Side-chain edits to a minibinder for a LysR substrate-binding domain

The target is a LysR substrate-binding domain-containing protein from Gammaproteobacteria.

Target sequence: LLHLKIILLKKPLRTALCNKATEPLIFLLPRNHPLAKYDRIPVKALHGIDFIIPAAEQSNTLHNTILEFTKTHGIDLNIVQKADSILLNINSIGSGLGCTILPAYVAPLGVSNTVVRPLDVELPSLDLFVSYRKNTESVGVKRFIDQLNKVFHLDKNLD

Starting binder sequence: MSNAEKLGKRIMRSGSPRILVAGLIVYVQLVQESPNPEEIREGFKKAFEEEKGSIKDEELKEIFKDILNQ

Structure prediction before any mutation:
């Protein structure tokens, strides 16, 4: 039974045994999308694009952060899908259904038909929290946490 | 082939430590949030059995093995 949780939050958890990192968001789009021609996409060009939004039931924080971003910049997205998993979202971008915004760690997992582009404004960041059961005997979980620290430079909140 | 198996194979064929760690993060999140977590586990297990030879880092290979068998 896996007792490891990995959660995206805007505000740090106070009480859990966890490691955290600040994780920027990225804009992902199909390689053949008209906006892929830009090296840096004007945020106003996002107005009216077909967009796959992470479902609120899947990640309320990510969902609301995206909507707040659009409100801040005065853009309206054409929501063509509410993705209830990262897997559905990645596959939908790869099939050319639309664009999305996801955490940066997803970028290396993108399919060959997907590209990442910066915008002319800063995308928000979220905190990535990794929590695990304090007394776990799983060597795999402990070794995985060590690898996370190396790759993401996690800060311990508690031991 | 399921979408989980396809993703798993792509992750493991890369052999890159950064991609393998990112892939484990996504695997854990998919199992947490999927309405059908057994489909996610089965897909990644099948991918691992077929592509484990592509994982050059022996520690990451063992981590994948241990996490997938949880």

All structures and outcomes here are computed predictions, with no affinity measured.

Q: What happens if the starting binder, our first reference, takes Q to L at position 29, Q to V at 32, I to Y at 63 and Q to V at 70?

A: The predicted loss is large, and the variant cannot be placed reliably on the target. In the reference, binder Q29, Q32 and Q70 hydrogen-bond to the target's Y105, I6 backbone and S138, respectively, while binder I63 rests against target R143 and F144. Leucine and valine side chains cannot form such bonds, and tyrosine may crowd its site, but no single edit can be blamed.

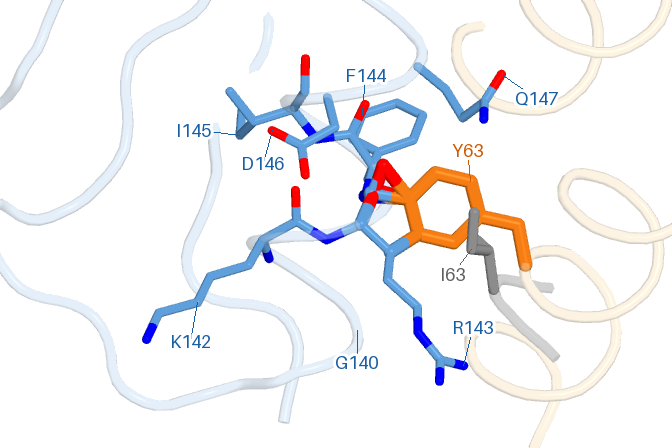
I to Y at position 63 near target R143 and F144, with the old side chain gray, the new one orange and target residues blue. Dashes in these pictures mark polar contacts in a single prediction; the text counts only contacts that most of the models share.

Q: What does I to V at position 25, in the binder's second helix, do?

A: It ranks higher and becomes the reference. Valine keeps isoleucine's contacts with target I6, Y105 and F152 but gives up L148. Meanwhile, binder V21 gains target Q147 and L148, and binder Y27 reaches target L1. One carbon fewer may let the helix settle better against this hydrophobic surface.

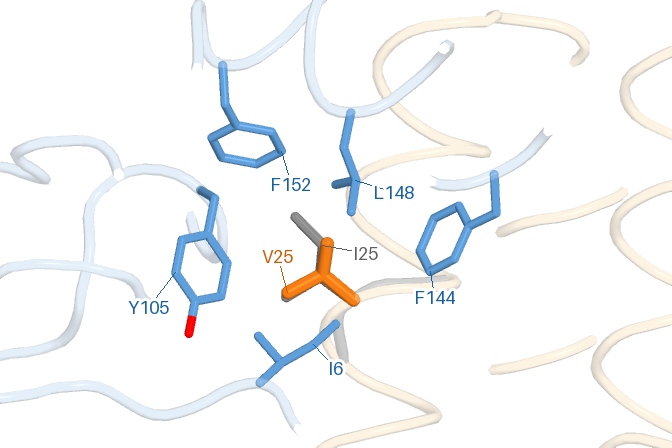
I to V at position 25, among target I6, Y105, L148 and F152.

Q: And E to Q at position 33, further along that helix?

A: The ranking is essentially unchanged, so the reference stays. Glutamine still touches target Q58 but loses glutamate's hydrogen bond to it, suggesting that neither bond nor charge matters much.

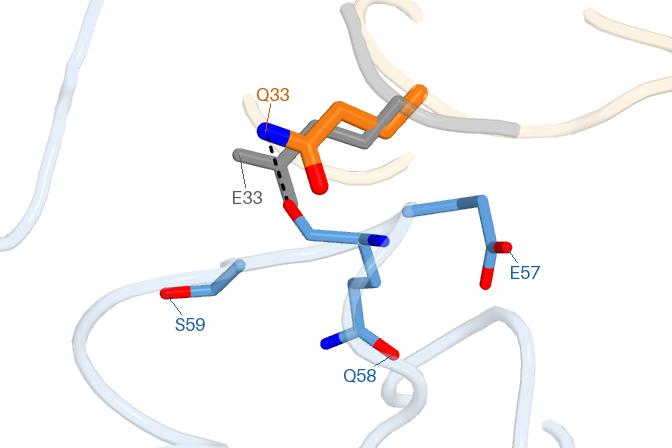
E to Q at position 33, beside target Q58.

Q: How does A to K at position 22, also in the second helix, compare?

A: The predicted effect is neutral, and the edit is set aside. Alanine only grazes target Y105 and L109, whereas lysine lies against Y105, V151 and F152. Its hydrocarbon stem suits these neighbors, though the added contact brings no evident benefit.

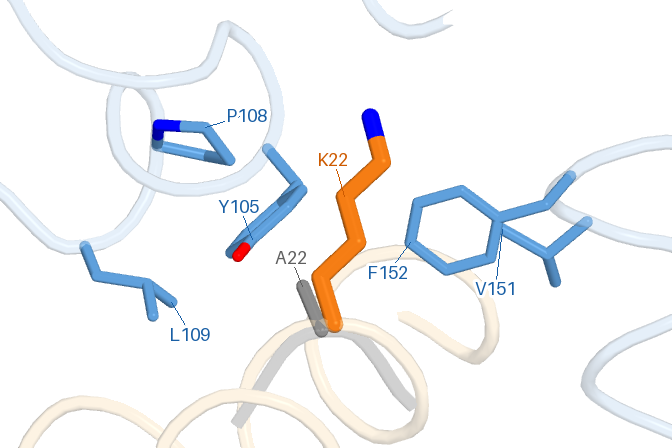
A to K at position 22, near target Y105, V151 and F152.

Q: What about R to E at position 18, early in that helix?

A: This is expected to reduce affinity, and it is not kept. Arginine touches target V151 and hydrogen-bonds to its backbone, while glutamate hardly reaches it. The salt bridge from binder E59 to target R143 also disappears. Either loss could contribute in this setting.

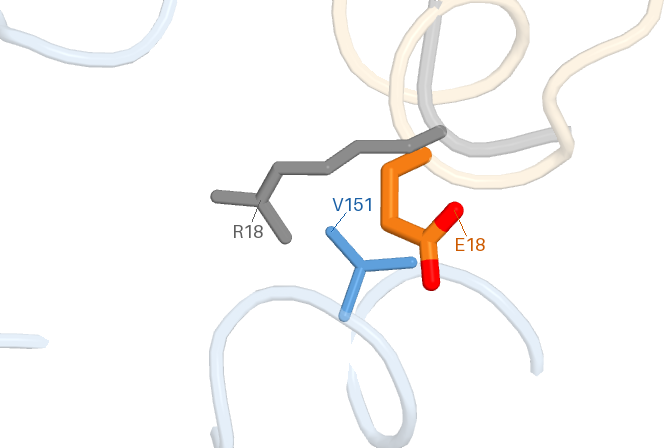
R to E at position 18, beside target V151.

Q: What follows from E to D at position 62, in the fourth helix?

A: It ranks about level with the reference, which stands. Aspartate forms a salt bridge with target R143, which glutamate only brushed, but binder V28 loses target L4. The two changes may offset each other.

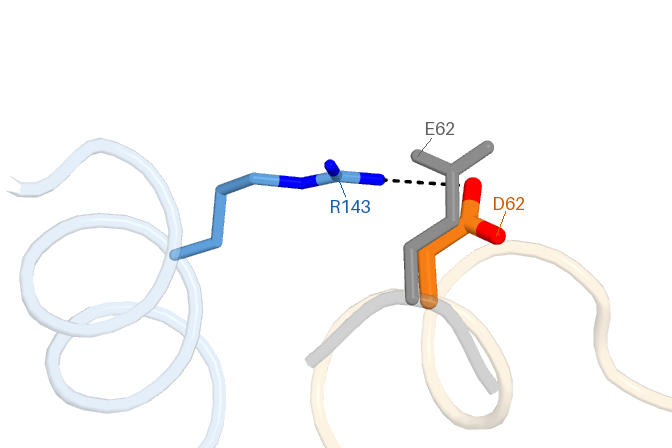
E to D at position 62, beside target R143.

Q: Suppose we combine R to I at position 18, L to M at 24, V to I at 26 and I to M at 40?

A: The variant ranks far lower and is dropped, with no dependable binding arrangement predicted. Isoleucine cannot supply R18's side-chain hydrogen bond. In the reference, binder L24 meets target F144, V26 meets Y105 and L109, and I40, in the third helix, skims L87. These hydrophobic swaps may disturb a close fit, though their effects cannot be separated.

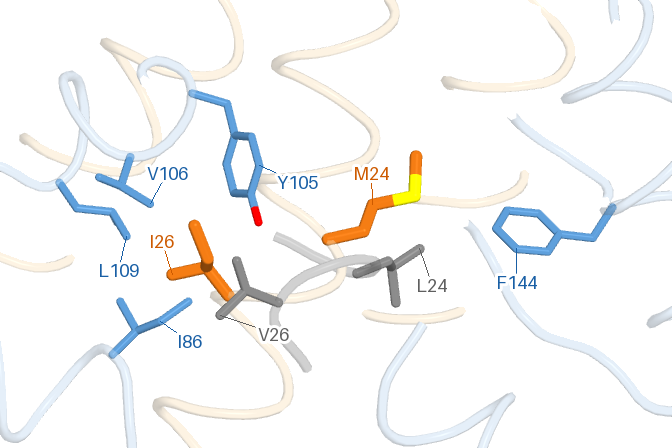
V to I at position 26 and L to M at 24, near target Y105, L109 and F144.

Q: What comes of V to P at position 21, A to L at 22, E to K at 59 and L to F at 60?

A: A large predicted loss leaves the reference in place. Binder V21 touched target Q147, L148, V151 and F152, but proline keeps only V151 and may strain the helix. In the fourth helix, lysine forfeits the salt bridge to target R143, while phenylalanine retains Q147. Binder L22 gains contact with target Y105, P108 and F152, yet Y27 and V31 lose target L1. The damage may be shared.

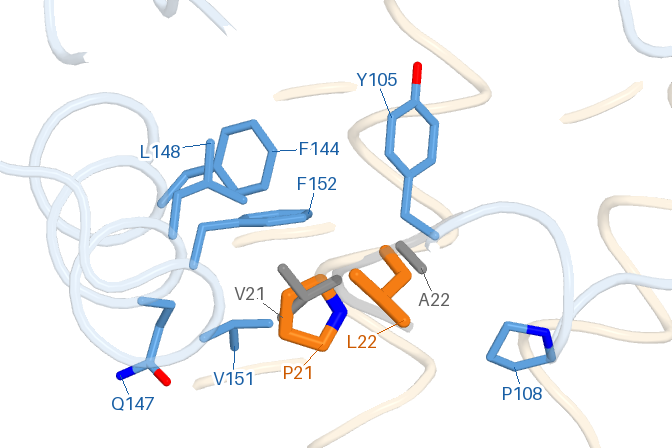
V to P at position 21 and A to L at 22, near target Y105, V151 and F152.

Q: How does S to K at position 14, in the first helix, fare?

A: The predicted effect is positive, making this the new reference. Serine has no lasting target contact, whereas lysine hydrogen-bonds to the backbone of target P108 and G110. Its length and terminal amine probably let it reach carbonyl oxygens that serine cannot.

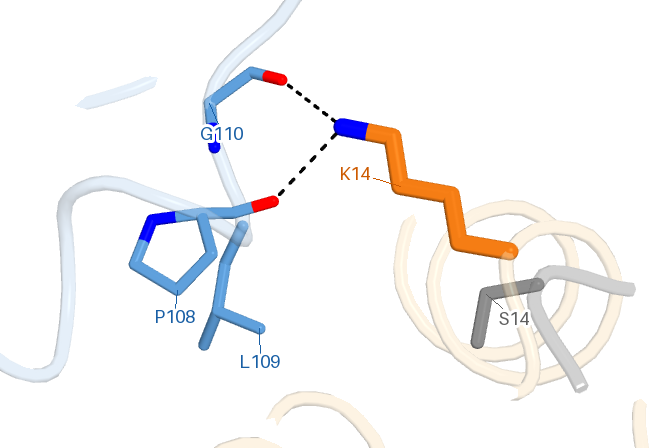
S to K at position 14, near target P108 and G110.

Q: What about E to K at position 33?

A: No appreciable change is predicted, and E33 stays. Lysine keeps the contact with target Q58 without the hydrogen bond. This site appears tolerant of either charge.

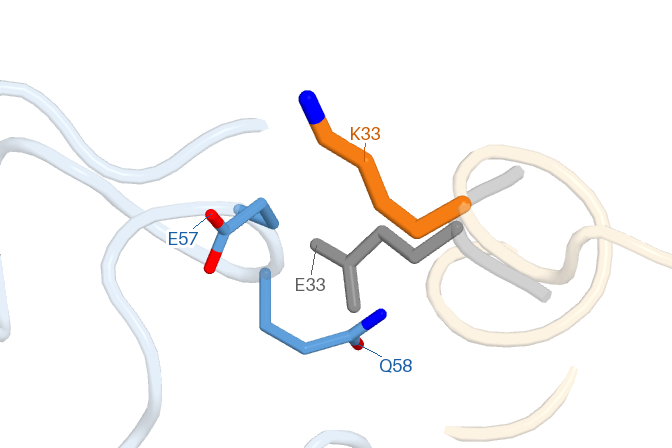
E to K at position 33, near target E57 and Q58.

Q: What results from A to S at position 4, L to H at 30, Q to M at 32 and E to D at 62?

A: The combination ranks lower and is discarded. Binder S4, like alanine, just grazes target L87. H30 trades leucine's contact with L87 for target S85 and I86, hydrogen-bonding to the I86 backbone. M32 keeps target K5 and adds I7 but loses the bond to the I6 backbone, and D62 again pairs with target R143. Since D62 was neutral alone, positions 30 and 32 are plausible but unproven causes.

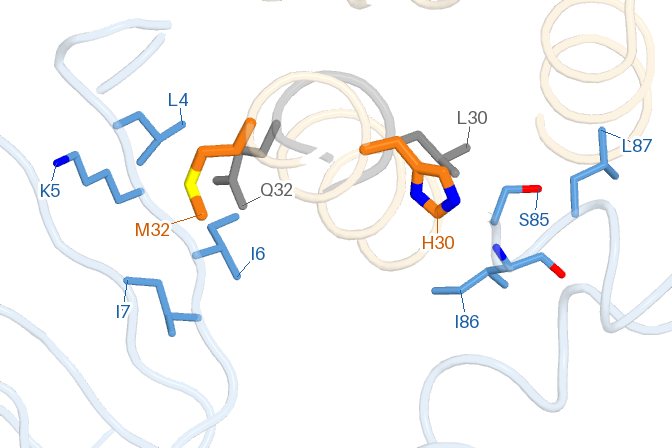
Q to M at position 32 and L to H at 30, near target K5, I6, I86 and L87.

Q: What does Q to T at position 70, the binder's tip, do?

A: The predicted effect is negligible, so glutamine remains. Threonine touches target L2 instead of L1 and loses the hydrogen bond to target S138, which therefore seems dispensable.

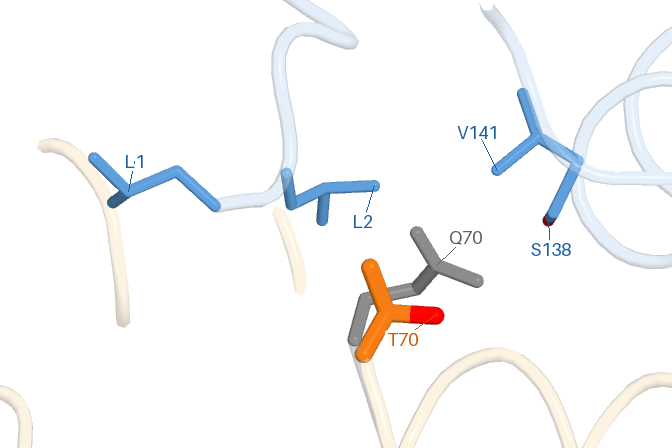
Q to T at position 70, near target L1, L2 and S138.

Q: What if K to E at position 6 joins R to E at 18, A to K at 22 and E to Q at 33?

A: Together they are expected to enhance affinity, and all are carried forward. Position 6, in the first helix, has no persistent target contact either way. Binder K22 lies against target Y105, V151 and F152, while V21 loses F152. Q33 stays against target Q58, with a hydrogen bond involving backbone. E18 hardly touches target V151, but in this reference R18 already lacks its hydrogen bond, so replacing it may cost less. Tested singly on an earlier reference, E18 ranked lower and K22 and Q33 were neutral, so the gain cannot be assigned to one edit.

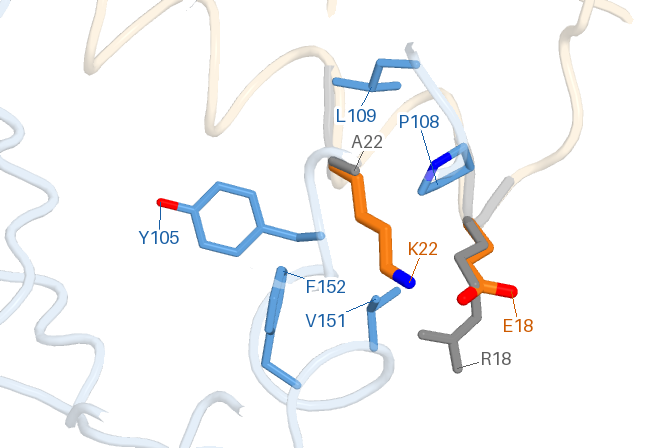
A to K at position 22 and R to E at 18, near target Y105, V151 and F152.

Q: And N to G at position 69, late in the fourth helix?

A: The ranking holds steady, as does the reference. Neither residue engages the target consistently.

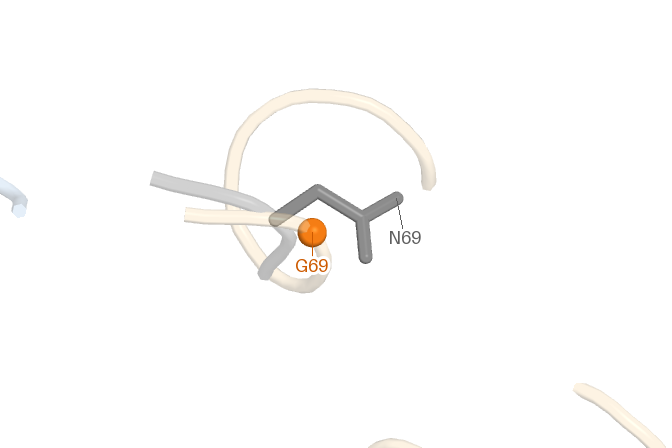
N to G at position 69, with no target residue close enough to draw.

Q: How does V to Y at position 25 compare?

A: It brings a predicted loss, and valine stays. Tyrosine adds target L128 and L148 to valine's contacts, but binder Q29 loses its packing against target I6 and Y105, and K14 loses its bond to target G110. The ring may prop the helix away, consistent with valine also outranking isoleucine.

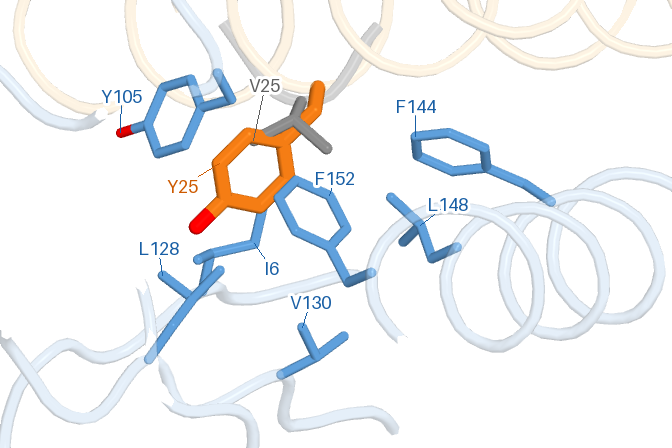
V to Y at position 25, among target I6, Y105, L128, L148 and F152.

Q: What happens with K to Y at position 22, E to D at 59, I to E at 63 and Q to F at 70?

A: The predicted effect is strongly negative, and the reference is retained. Binder Y22 adds target P108 and L109, but D59 loses the R143 salt bridge, E63 loses F144, and F70 loses L2 and S138. Binder K14 also releases target G110. Putting a charge beside hydrophobic F144 may be costly, though no edit is isolated.

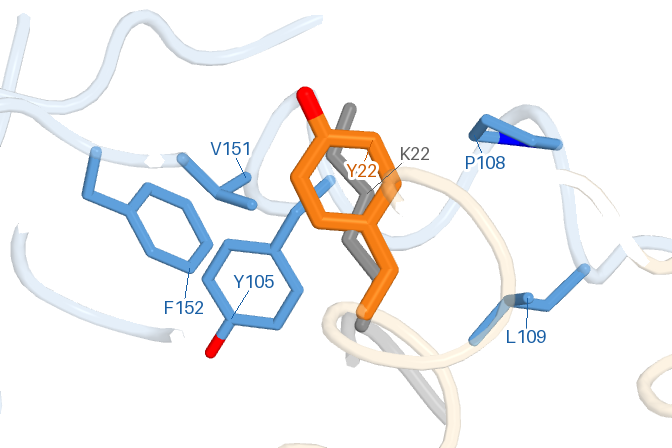
K to Y at position 22, near target Y105, P108, L109, V151 and F152.

The best design carries E6, K14, E18, K22, V25 and Q33, with a large predicted gain over the start and a confidently modelled interface.

Final binder sequence: MSNAEELGKRIMRKGSPEILVKGLVVYVQLVQQSPNPEEIREGFKKAFEEEKGSIKDEELKEIFKDILNQ

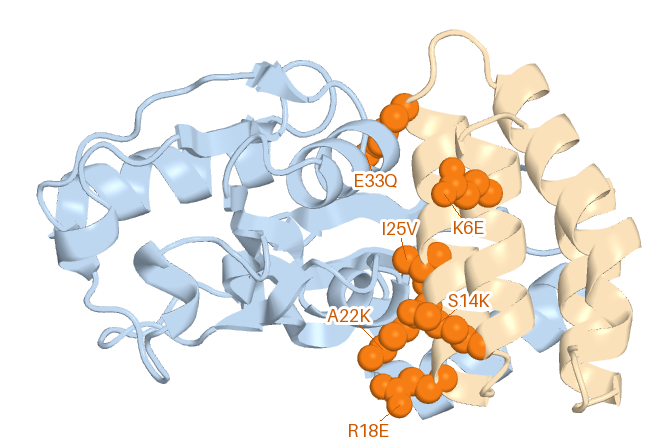
The final complex, with the target pale blue, the binder pale orange and side chains that differ from the start as orange spheres.

The predictions favor a closely fitted, mainly hydrophobic second helix, with binder V21, L24, V25, V26 and V28 covering target I6, Y105, L109, F144, L148 and F152. The clearest preferences are a small valine at binder position 25 and a long hydrogen-bond donor, lysine, at 14 to reach the backbone of target P108 and G110.

With less certainty, they favor keeping binder Q29 and Q32 for hydrogen bonds to target Y105 and the I6 backbone, L30 against target L87, I63 against F144, and E59 paired with R143. Binder positions 33, 62, 69 and 70 tolerate the single edits tried, while E18 is supported only in combination. The predictions argue against extra bulk at 25 and against replacing several of these anchoring residues at once, even when a new side chain touches more of the target.